A glutamate sits in a loop of YtxJ, right beside a histidine, offering a partner both a charged side chain and a stretch of backbone. How might an antibody engage it and the helices nearby? Our target is this bacillithiol system redox-active protein from Paenimyroides baculatum, and our binder is an antibody Fv. Every structure and outcome here is a computed prediction, plausible but untested by experiment.

The target sequence is: MNWKVLENSNQIEEIKEASHNKLQLIFKHSTRCIISKMALKNFENDFLLHDVIDAYYLDLIDYRSISNEIADDFRITHQSPQILLIKDGKVVYNESHESIDANVLKEFV

The starting design is: VH: EVQLVESGGGLVQPGGSLRLSCAASGFTSRNSIIHWVRQAPGKGLEWVGLIVQQYLFPIYDPKFQDRATISADNSKNTAYLQMNSLRAEDTAVYYCARSRKRKLGYWGQGTLVTVSS VL: DIQMTQSPSSLSASVGDRVTITCRASRDVFDDFNWYQQKPGKAPKVLIYYMAQLAEGVPSRFSGSGSGTDYTLTISSLQPEDFATYYCLQIADDAYTFGQGTKVEIK

Structure prediction before any mutation:
Amino acid sequence: MNWKVLENSNQIEEIKEASHNKLQLIFKHSTRCIISKMALKNFENDFLLHDVIDAYYLDLIDYRSISNEIADDFRITHQSPQILLIKDGKVVYNESHESIDANVLKEFV
Amino acid sequence: EVQLVESGGGLVQPGGSLRLSCAASGFTSRNSIIHWVRQAPGKGLEWVGLIVQQYLFPIYDPKFQDRATISADNSKNTAYLQMNSLRAEDTAVYYCARSRKRKLGYWGQGTLVTVSS
Amino acid sequence: DIQMTQSPSSLSASVGDRVTITCRASRDVFDDFNWYQQKPGKAPKVLIYYMAQLAEGVPSRFSGSGSGTDYTLTISSLQPEDFATYYCLQIADDAYTFGQGTKVEIK
Repeated sequence: MNWKVLENSNQIEEIKEASHNKLQLIFKHSTRCIISKMALKNFENDFLLHDVIDAYYLDLIDYRSISNEIADDFRITHQSPQILLIKDGKVVYNESHESIDANVLKEFV
Repeated sequence: EVQLVESGGGLVQPGGSLRLSCAASGFTSRNSIIHWVRQAPGKGLEWVGLIVQQYLFPIYDPKFQDRATISADNSKNTAYLQMNSLRAEDTAVYYCARSRKRKLGYWGQGTLVTVSS
Repeated sequence: DIQMTQSPSSLSASVGDRVTITCRASRDVFDDFNWYQQKPGKAPKVLIYYMAQLAEGVPSRFSGSGSGTDYTLTISSLQPEDFATYYCLQIADDAYTFGQGTKVEIK
């Protein structure tokens, strides 16, 4: 799977702008946590929507401040791991922990 | 309803082995992590290790890594703890627990292992 | 492996008292932190997860706070049923680590 890396807070506004033309996904991942590793592996195995969703990877160990900015901006409580699906500048779906399932994203396409 | 039931405890001689079972119901092996936690009489909780059931991938506290094996049989929705080279300090109640939403929310009742000559 | 130092080891308090229990981790745990209650002869029960979130059915007199390496469980007004041993747990790393426990006696 070919992730776009979310490592700069300027990208939050770029993602919001791009979401008017193409669905944007943020996967928040804690690289030292087995729960998050399991969720990421399952997501990567199941995600097939590359043509219609831009997928961003956010490292929660290195970039916790960006995760907090996302939570404040979109008013979605931070979770680890967590996915956010963004359309027209708004989060239209979010899910966390072992409930993360890439197959649910088909409902938004 | 999620339920966890430990079994396989009892009296074991020093140098011997134990094999504990954690029979689970009310959830599938997908996205399941089962933990083993023990508590010696009058002592605190001690994390032994976990298994990611779906991938059969175990992680151990380093102090147990040389003599513990955590495994699972997903057709039976059961996790196992094998420990070898037992000593008296391994006497404990052994719990299995399931993590969900970043917490150990489901626990079994525990099974007592006594290591005594 | 992350070390957890929990204090105090035990305390006595009266009904209605404010009780504070602390844990310090040997490095940042990024709020991946739980508190558990255990009564004699019972399995542990989660009280607080993700630093400050109350588990289902847990009374609002329990609260969690902290960040980085220092975390606190507070019982705002101690009740007779709060007689138990309390444990912190870090889940930030592959290997989990409990604190050594704090026994709370009501007196």

Binder residues carry H: for the heavy chain or L: for the light, and unprefixed residues belong to the target. Numbering runs sequentially along each chain and follows no antibody scheme.

At the start, H:I33, H:L50, H:V52 and H:I59 cover a hydrophobic helical patch formed by I34, I35 and M38. The third heavy-chain loop, CDR-H3, meets our glutamate, E98, and its neighbour H97, while the light chain reaches R32, K37, I61 and H78. In each round, a script makes substitutions in the best design so far, the current lead.

How would you characterise the effect of H:N31->S with H:K101->N? Neutral: predicted binding is about the same, and neither is kept. The serine preserves the hydrogen bond to N42 but drops the one to the E98 backbone. H:N101 gains contact with H97 and still bonds to E98 through its main chain, a contact that needs no lysine.

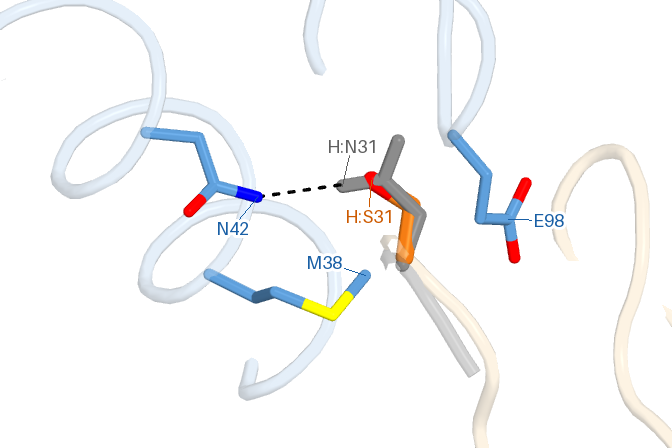
H:N31->S is shown near M38, N42 and E98, with the old side chain gray, the new one orange and target residues blue. Throughout, dashed lines are the polar contacts of just the one model drawn; the description keeps to bonds found in a majority of the models.

Does the variant with L:F30->G and L:D94->G gain or lose affinity? It loses a great deal of predicted affinity. In the current lead, L:F30 rests against I61, while L:D94 pairs backbones with R32 and forms a salt bridge to K37. The variant cannot be placed reliably on the target, so we can only infer that missing side chains or floppier loops are responsible.

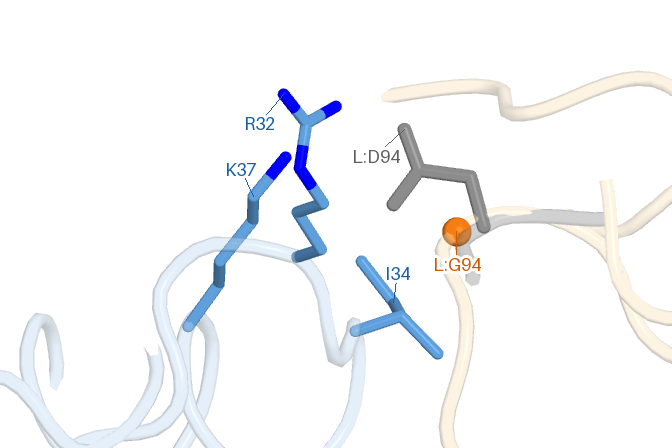
L:D94->G is shown with target R32, I34 and K37.

Should we consider H:N31->F with H:R102->Q a downgrade? No, it is modelled as a lateral move, and the current lead stays. Phenylalanine lies against N42 and E98 but cannot make the asparagine's hydrogen bonds, and H:Y55 loses its bond to N45. Glutamine keeps the arginine's bond to the S80 backbone and adds one to H97, which may compensate.

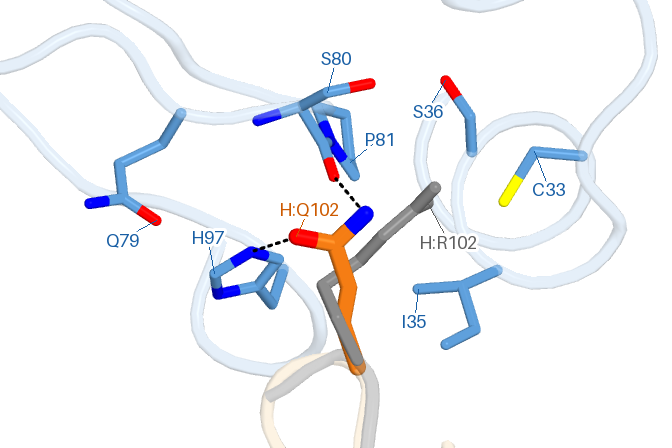
H:R102->Q is shown among target residues including I35, S80 and H97.

Would you expect H:N31->L with H:L50->G to loosen the binder's hold? Yes, the predicted hold loosens. H:L31 trades hydrogen bonds for nonpolar contact that extends to A39, and H:G50 has no side chain to reach I34. Nearby, H:I33 comes away from I34 and M38, and H:Q54 from N42. Poorer coverage of the helix is a plausible cause, though either substitution could be responsible.

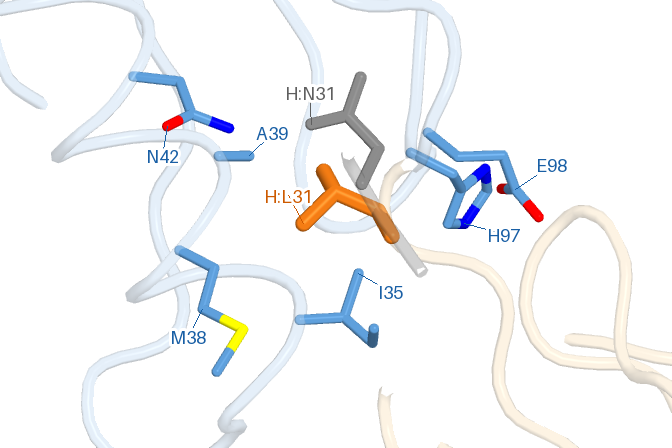
H:N31->L is shown with target residues including M38, A39, N42 and E98.

Is L:D28->W with L:D93->I likely to hurt the interaction? Yes, it is predicted to hurt. L:D28 has no lasting contact with the target and L:D93 only grazes R32. Removing acids near that arginine might matter, but the variant has no trustworthy bound structure, so contacts cannot settle the question.

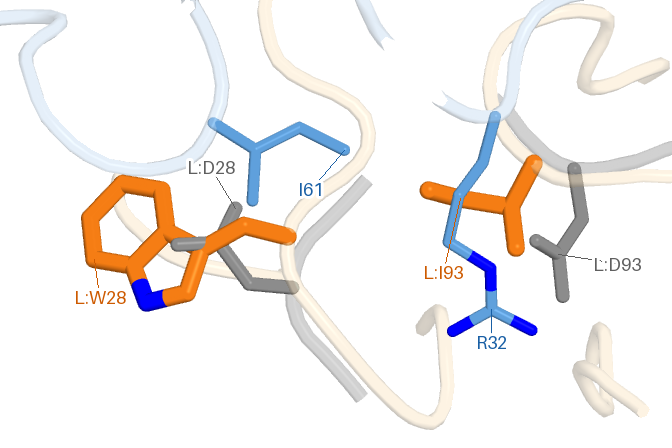
L:D93->I and L:D28->W are shown with target R32 and I61.

Would the H:R102->S variant bind less well? No, it is predicted to bind better, and it becomes the current lead. Arginine reaches across to the S80 backbone. Serine gives that up, hydrogen-bonds to H97, and bonds to E98 through its own backbone. Elsewhere, L:D31 and L:Y50 pick up R64. A small polar side chain seems to let CDR-H3 settle against the target loop.

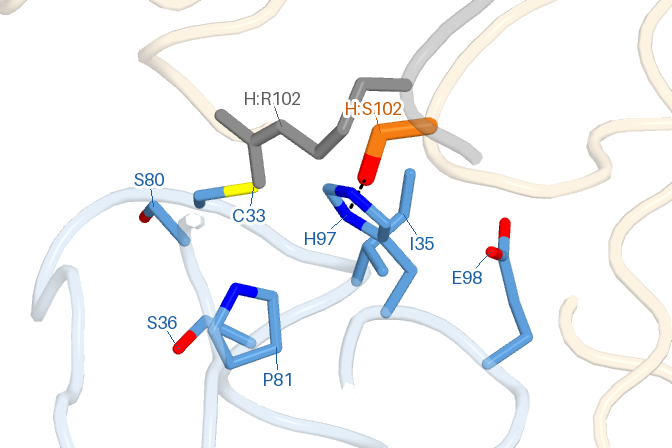
H:R102->S is shown with target residues including S80, H97 and E98.

What is the effect of H:R100->E together with L:Y50->N? Favourable: modelled binding improves, and both are carried forward. Heavy position 100 only brushes E98, whichever charge it bears. L:Y50 lies against H78 and S80 and bonds to R64 and H78, whereas the smaller asparagine bonds to the H78 backbone. These contacts do not readily explain the gain, and we cannot assign it to either substitution.

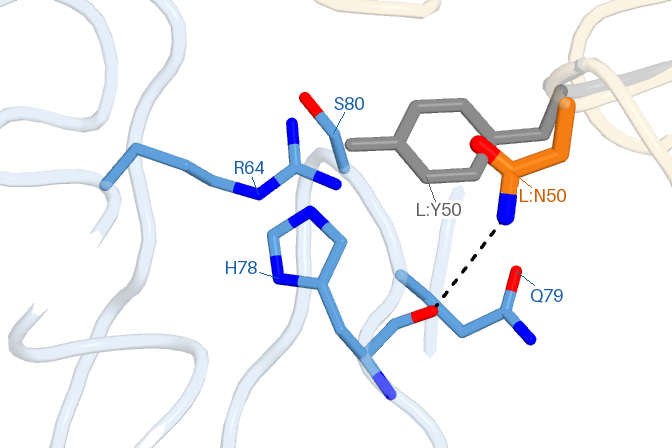
L:Y50->N is shown with target R64, H78, Q79 and S80.

Is affinity gained or lost with H:Y55->N and H:K101->R? It is lost, by prediction. The tyrosine lies along K41 and N42 and hydrogen-bonds to N42 and N45, while the shorter asparagine scarcely reaches K41. Arginine keeps the backbone bond to E98 and adds contacts with S96 and H97, so the missing tyrosine is the likelier cause.

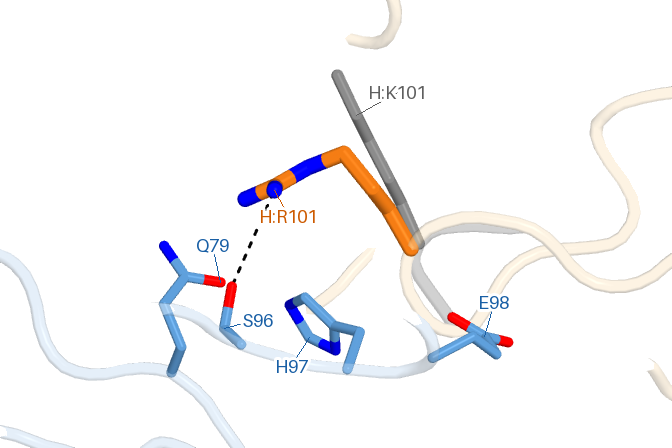
H:K101->R is shown with target Q79, S96, H97 and E98.

Is L:D31->S with L:A92->G a step down from the current lead? No, it is computed to be a step sideways, and neither is adopted. The salt bridge from L:D31 to R64 dwindles to a faint touch, and light position 92 stays marginal near R32. That bridge may be worth little, as is common for charge pairs exposed to water.

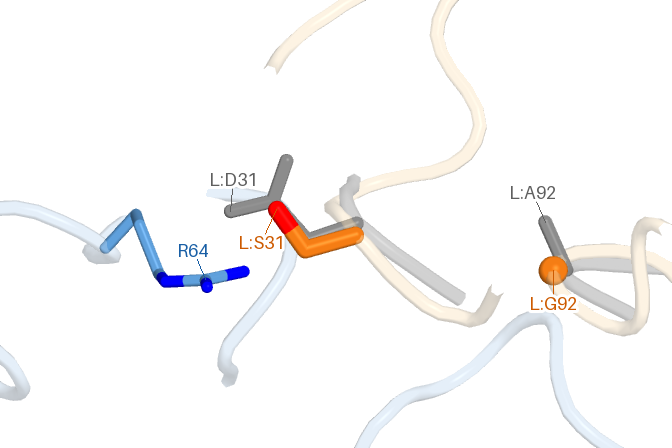
L:A92->G and L:D31->S are shown with target R64.

Would H:S102->L weaken the grip on the target? Yes, the modelled grip weakens greatly. Leucine touches I35 and H97, but the serine's bond to H97 and its backbone bond to E98 both vanish. H:S99 also lets go of E98, and L:N50 of H78. This lone substitution suggests that greasy contact here cannot replace the hydrogen-bond network.

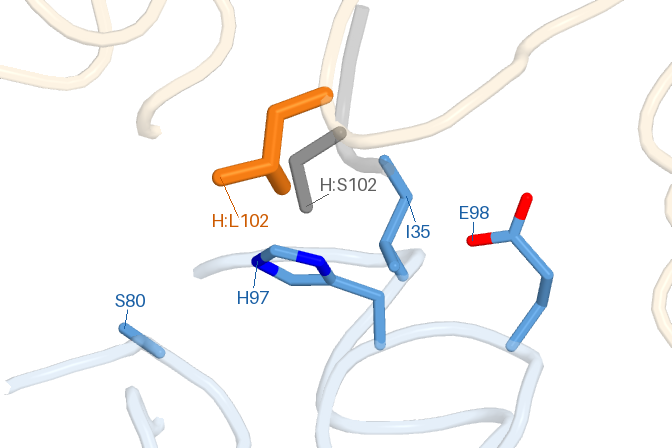
H:S102->L is shown with target I35, S80, H97 and E98.

Can you tell whether H:I33->G with L:D94->S will harm the interaction? It is expected to do severe harm. Glycine abandons I35 and M38, while serine touches I34 in place of the aspartate's links to R32 and K37. The whole binder shifts, losing other contacts with I34, N42 and E98. Both original residues may be anchors, but this round cannot separate them.

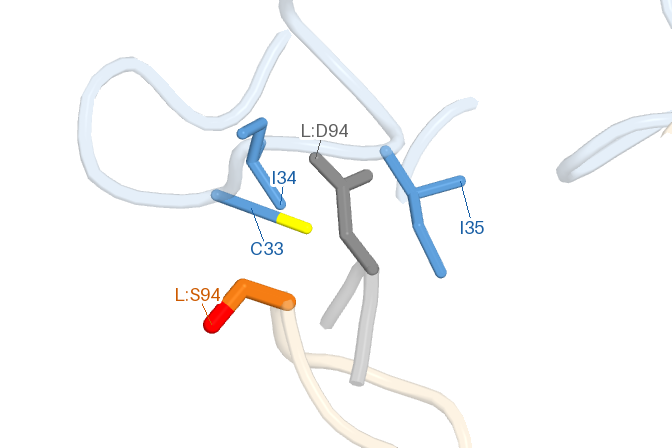
L:D94->S is shown with target C33, I34 and I35, the old binder laid onto the new pose.

Would a variant carrying L:F30->E and L:D31->H bind less well than the current lead? Yes, less well, the prediction says. The phenylalanine's contact with I61 and its backbone bond to R64 give way to a glutamate merely resting on R64. Histidine meets H78, and the aspartate's salt bridge disappears. Since that bridge seemed dispensable earlier, uncovering the hydrophobic I61 may be the greater cost.

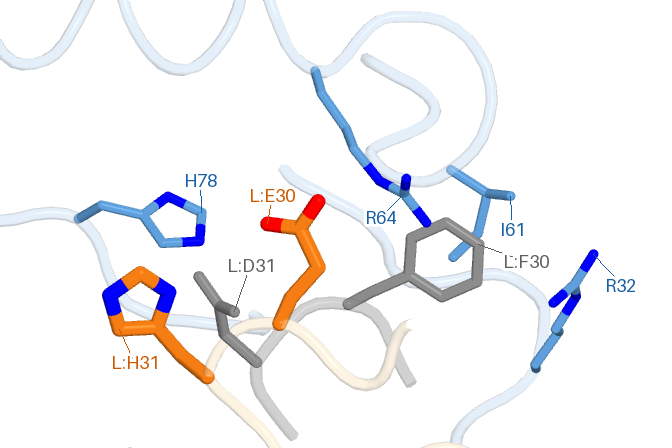
L:F30->E and L:D31->H are shown with target R32, I61, R64 and H78.

How does binding respond to H:S102->T with L:D93->P? Very unfavourably: predicted binding suffers badly. Threonine keeps a hydroxyl yet makes none of the serine's hydrogen bonds and hardly reaches H97. Proline presses on R32 and C33, where aspartate only skimmed R32. The binder moves, taking H:I33 off I35 and M38. Threonine's extra methyl, proline's rigid backbone, or both could be to blame.

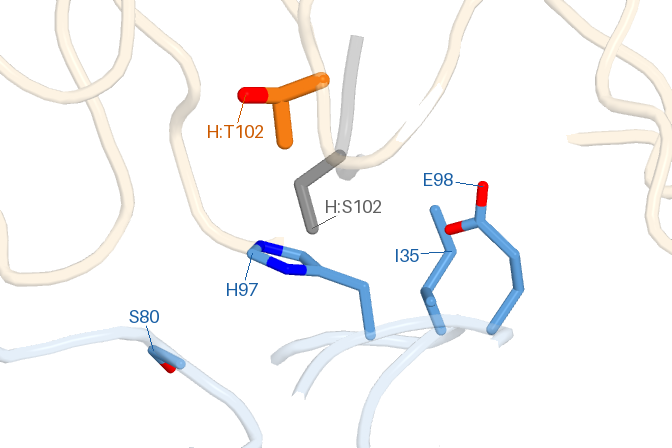
H:S102->T is shown with target I35, S80, H97 and E98.

Does H:E100->G raise or lower affinity? It sharply lowers computed affinity. Neither residue makes much contact with the target, so look at the neighbours: H:S99 and H:K101 lose their hydrogen bonds to E98, and H:S102 its bond to H97. Glycine's flexibility probably disturbs the loop shape that lines these residues up.

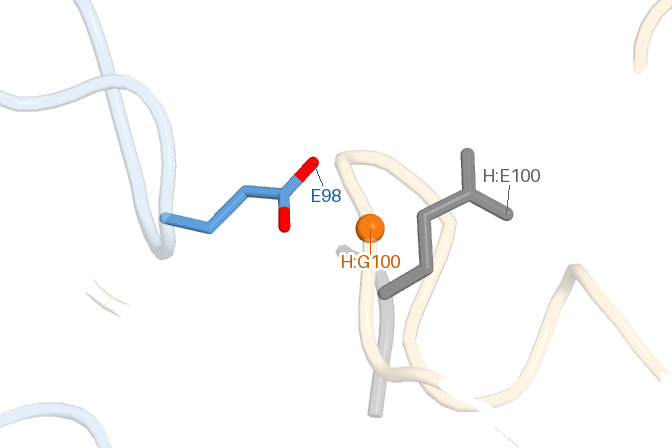
H:E100->G is shown with target E98.

Does L:F30->V with L:A92->P count as a downgrade? Yes, it is a predicted downgrade. Valine retains the phenylalanine's contacts with I61 and R64, and proline, like alanine, stays at the fringe near R32. H:S99 loses its bond to E98, yet salt bridges to E95 and R32 appear elsewhere. The contacts give no clear explanation, although valine offers less surface and proline may strain its loop.

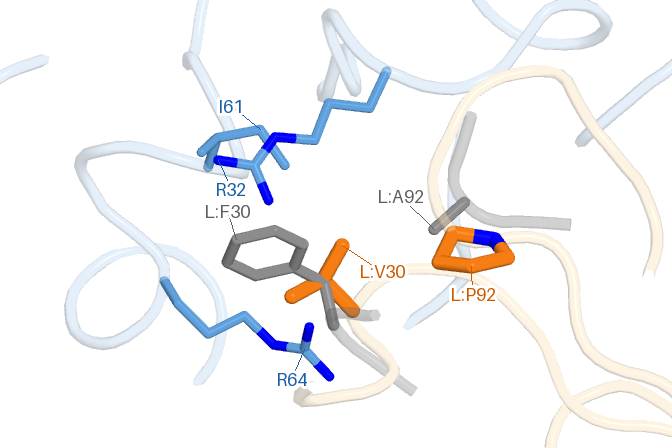
L:F30->V and L:A92->P are shown with target R32, I61 and R64.

Do you expect H:K101->Y with L:D32->L to loosen the hold? No, the modelled hold tightens, and both join the current lead. Tyrosine keeps the backbone bond to E98 and lies against S96 and H97. Leucine, like the aspartate before it, only skims S30 and S80, and now C33 too. Aromatic packing may help, as may removing a charge from the interface's edge, but neither is tested alone.

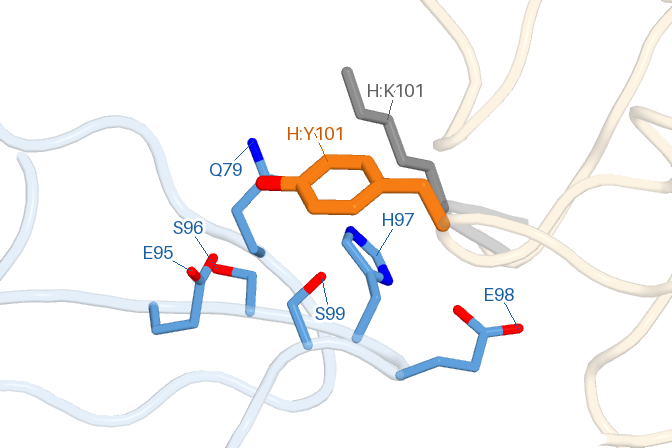
H:K101->Y is shown with target residues including S96, H97 and E98.

That variant is the best design overall, predicted to bind far better than the start. It carries H:R100->E, H:K101->Y, H:R102->S, L:D32->L and L:Y50->N.

Its sequence is: VH: EVQLVESGGGLVQPGGSLRLSCAASGFTSRNSIIHWVRQAPGKGLEWVGLIVQQYLFPIYDPKFQDRATISADNSKNTAYLQMNSLRAEDTAVYYCARSEYSKLGYWGQGTLVTVSS VL: DIQMTQSPSSLSASVGDRVTITCRASRDVFDLFNWYQQKPGKAPKVLIYNMAQLAEGVPSRFSGSGSGTDYTLTISSLQPEDFATYYCLQIADDAYTFGQGTKVEIK

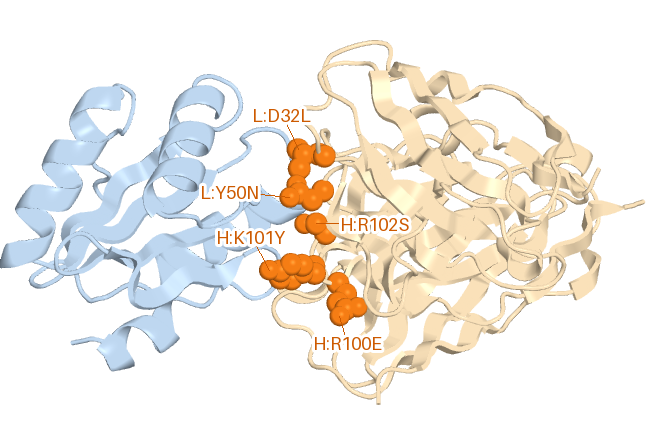
The final complex is shown with the target pale blue, the binder pale orange and the side chains that differ from the start as orange spheres.

So what does this target want from a binder? At H97 and E98, the predictions favour a CDR-H3 shaped for hydrogen bonding, with small polar H:S99 and H:S102. Of the residues tried at heavy position 102, only serine makes the backbone bond to E98. The aromatic H:Y101 suits S96 and H97, though its gain is shared with L:L32, just as that of H:E100 is shared with L:N50, which bonds to H78 and Q79.

Along the helix, they favour hydrophobic side chains at H:I33, H:V52, H:F57 and H:I59 over I34, I35 and M38. Polar partners border that patch: H:N31, H:Q54 and H:Y55 for N42, and H:R30 for D46. On the light chain, they favour keeping the large nonpolar L:F30 against I61 and the acidic L:D94 beside K37.

The clearest things to avoid are leucine at heavy position 102 and glycine at heavy position 100, each predicted to be very costly alone. Paired substitutions also argue against trimming H:I33, H:L50, H:Y55, L:F30 or L:D94, and against proline at light positions 92 and 93.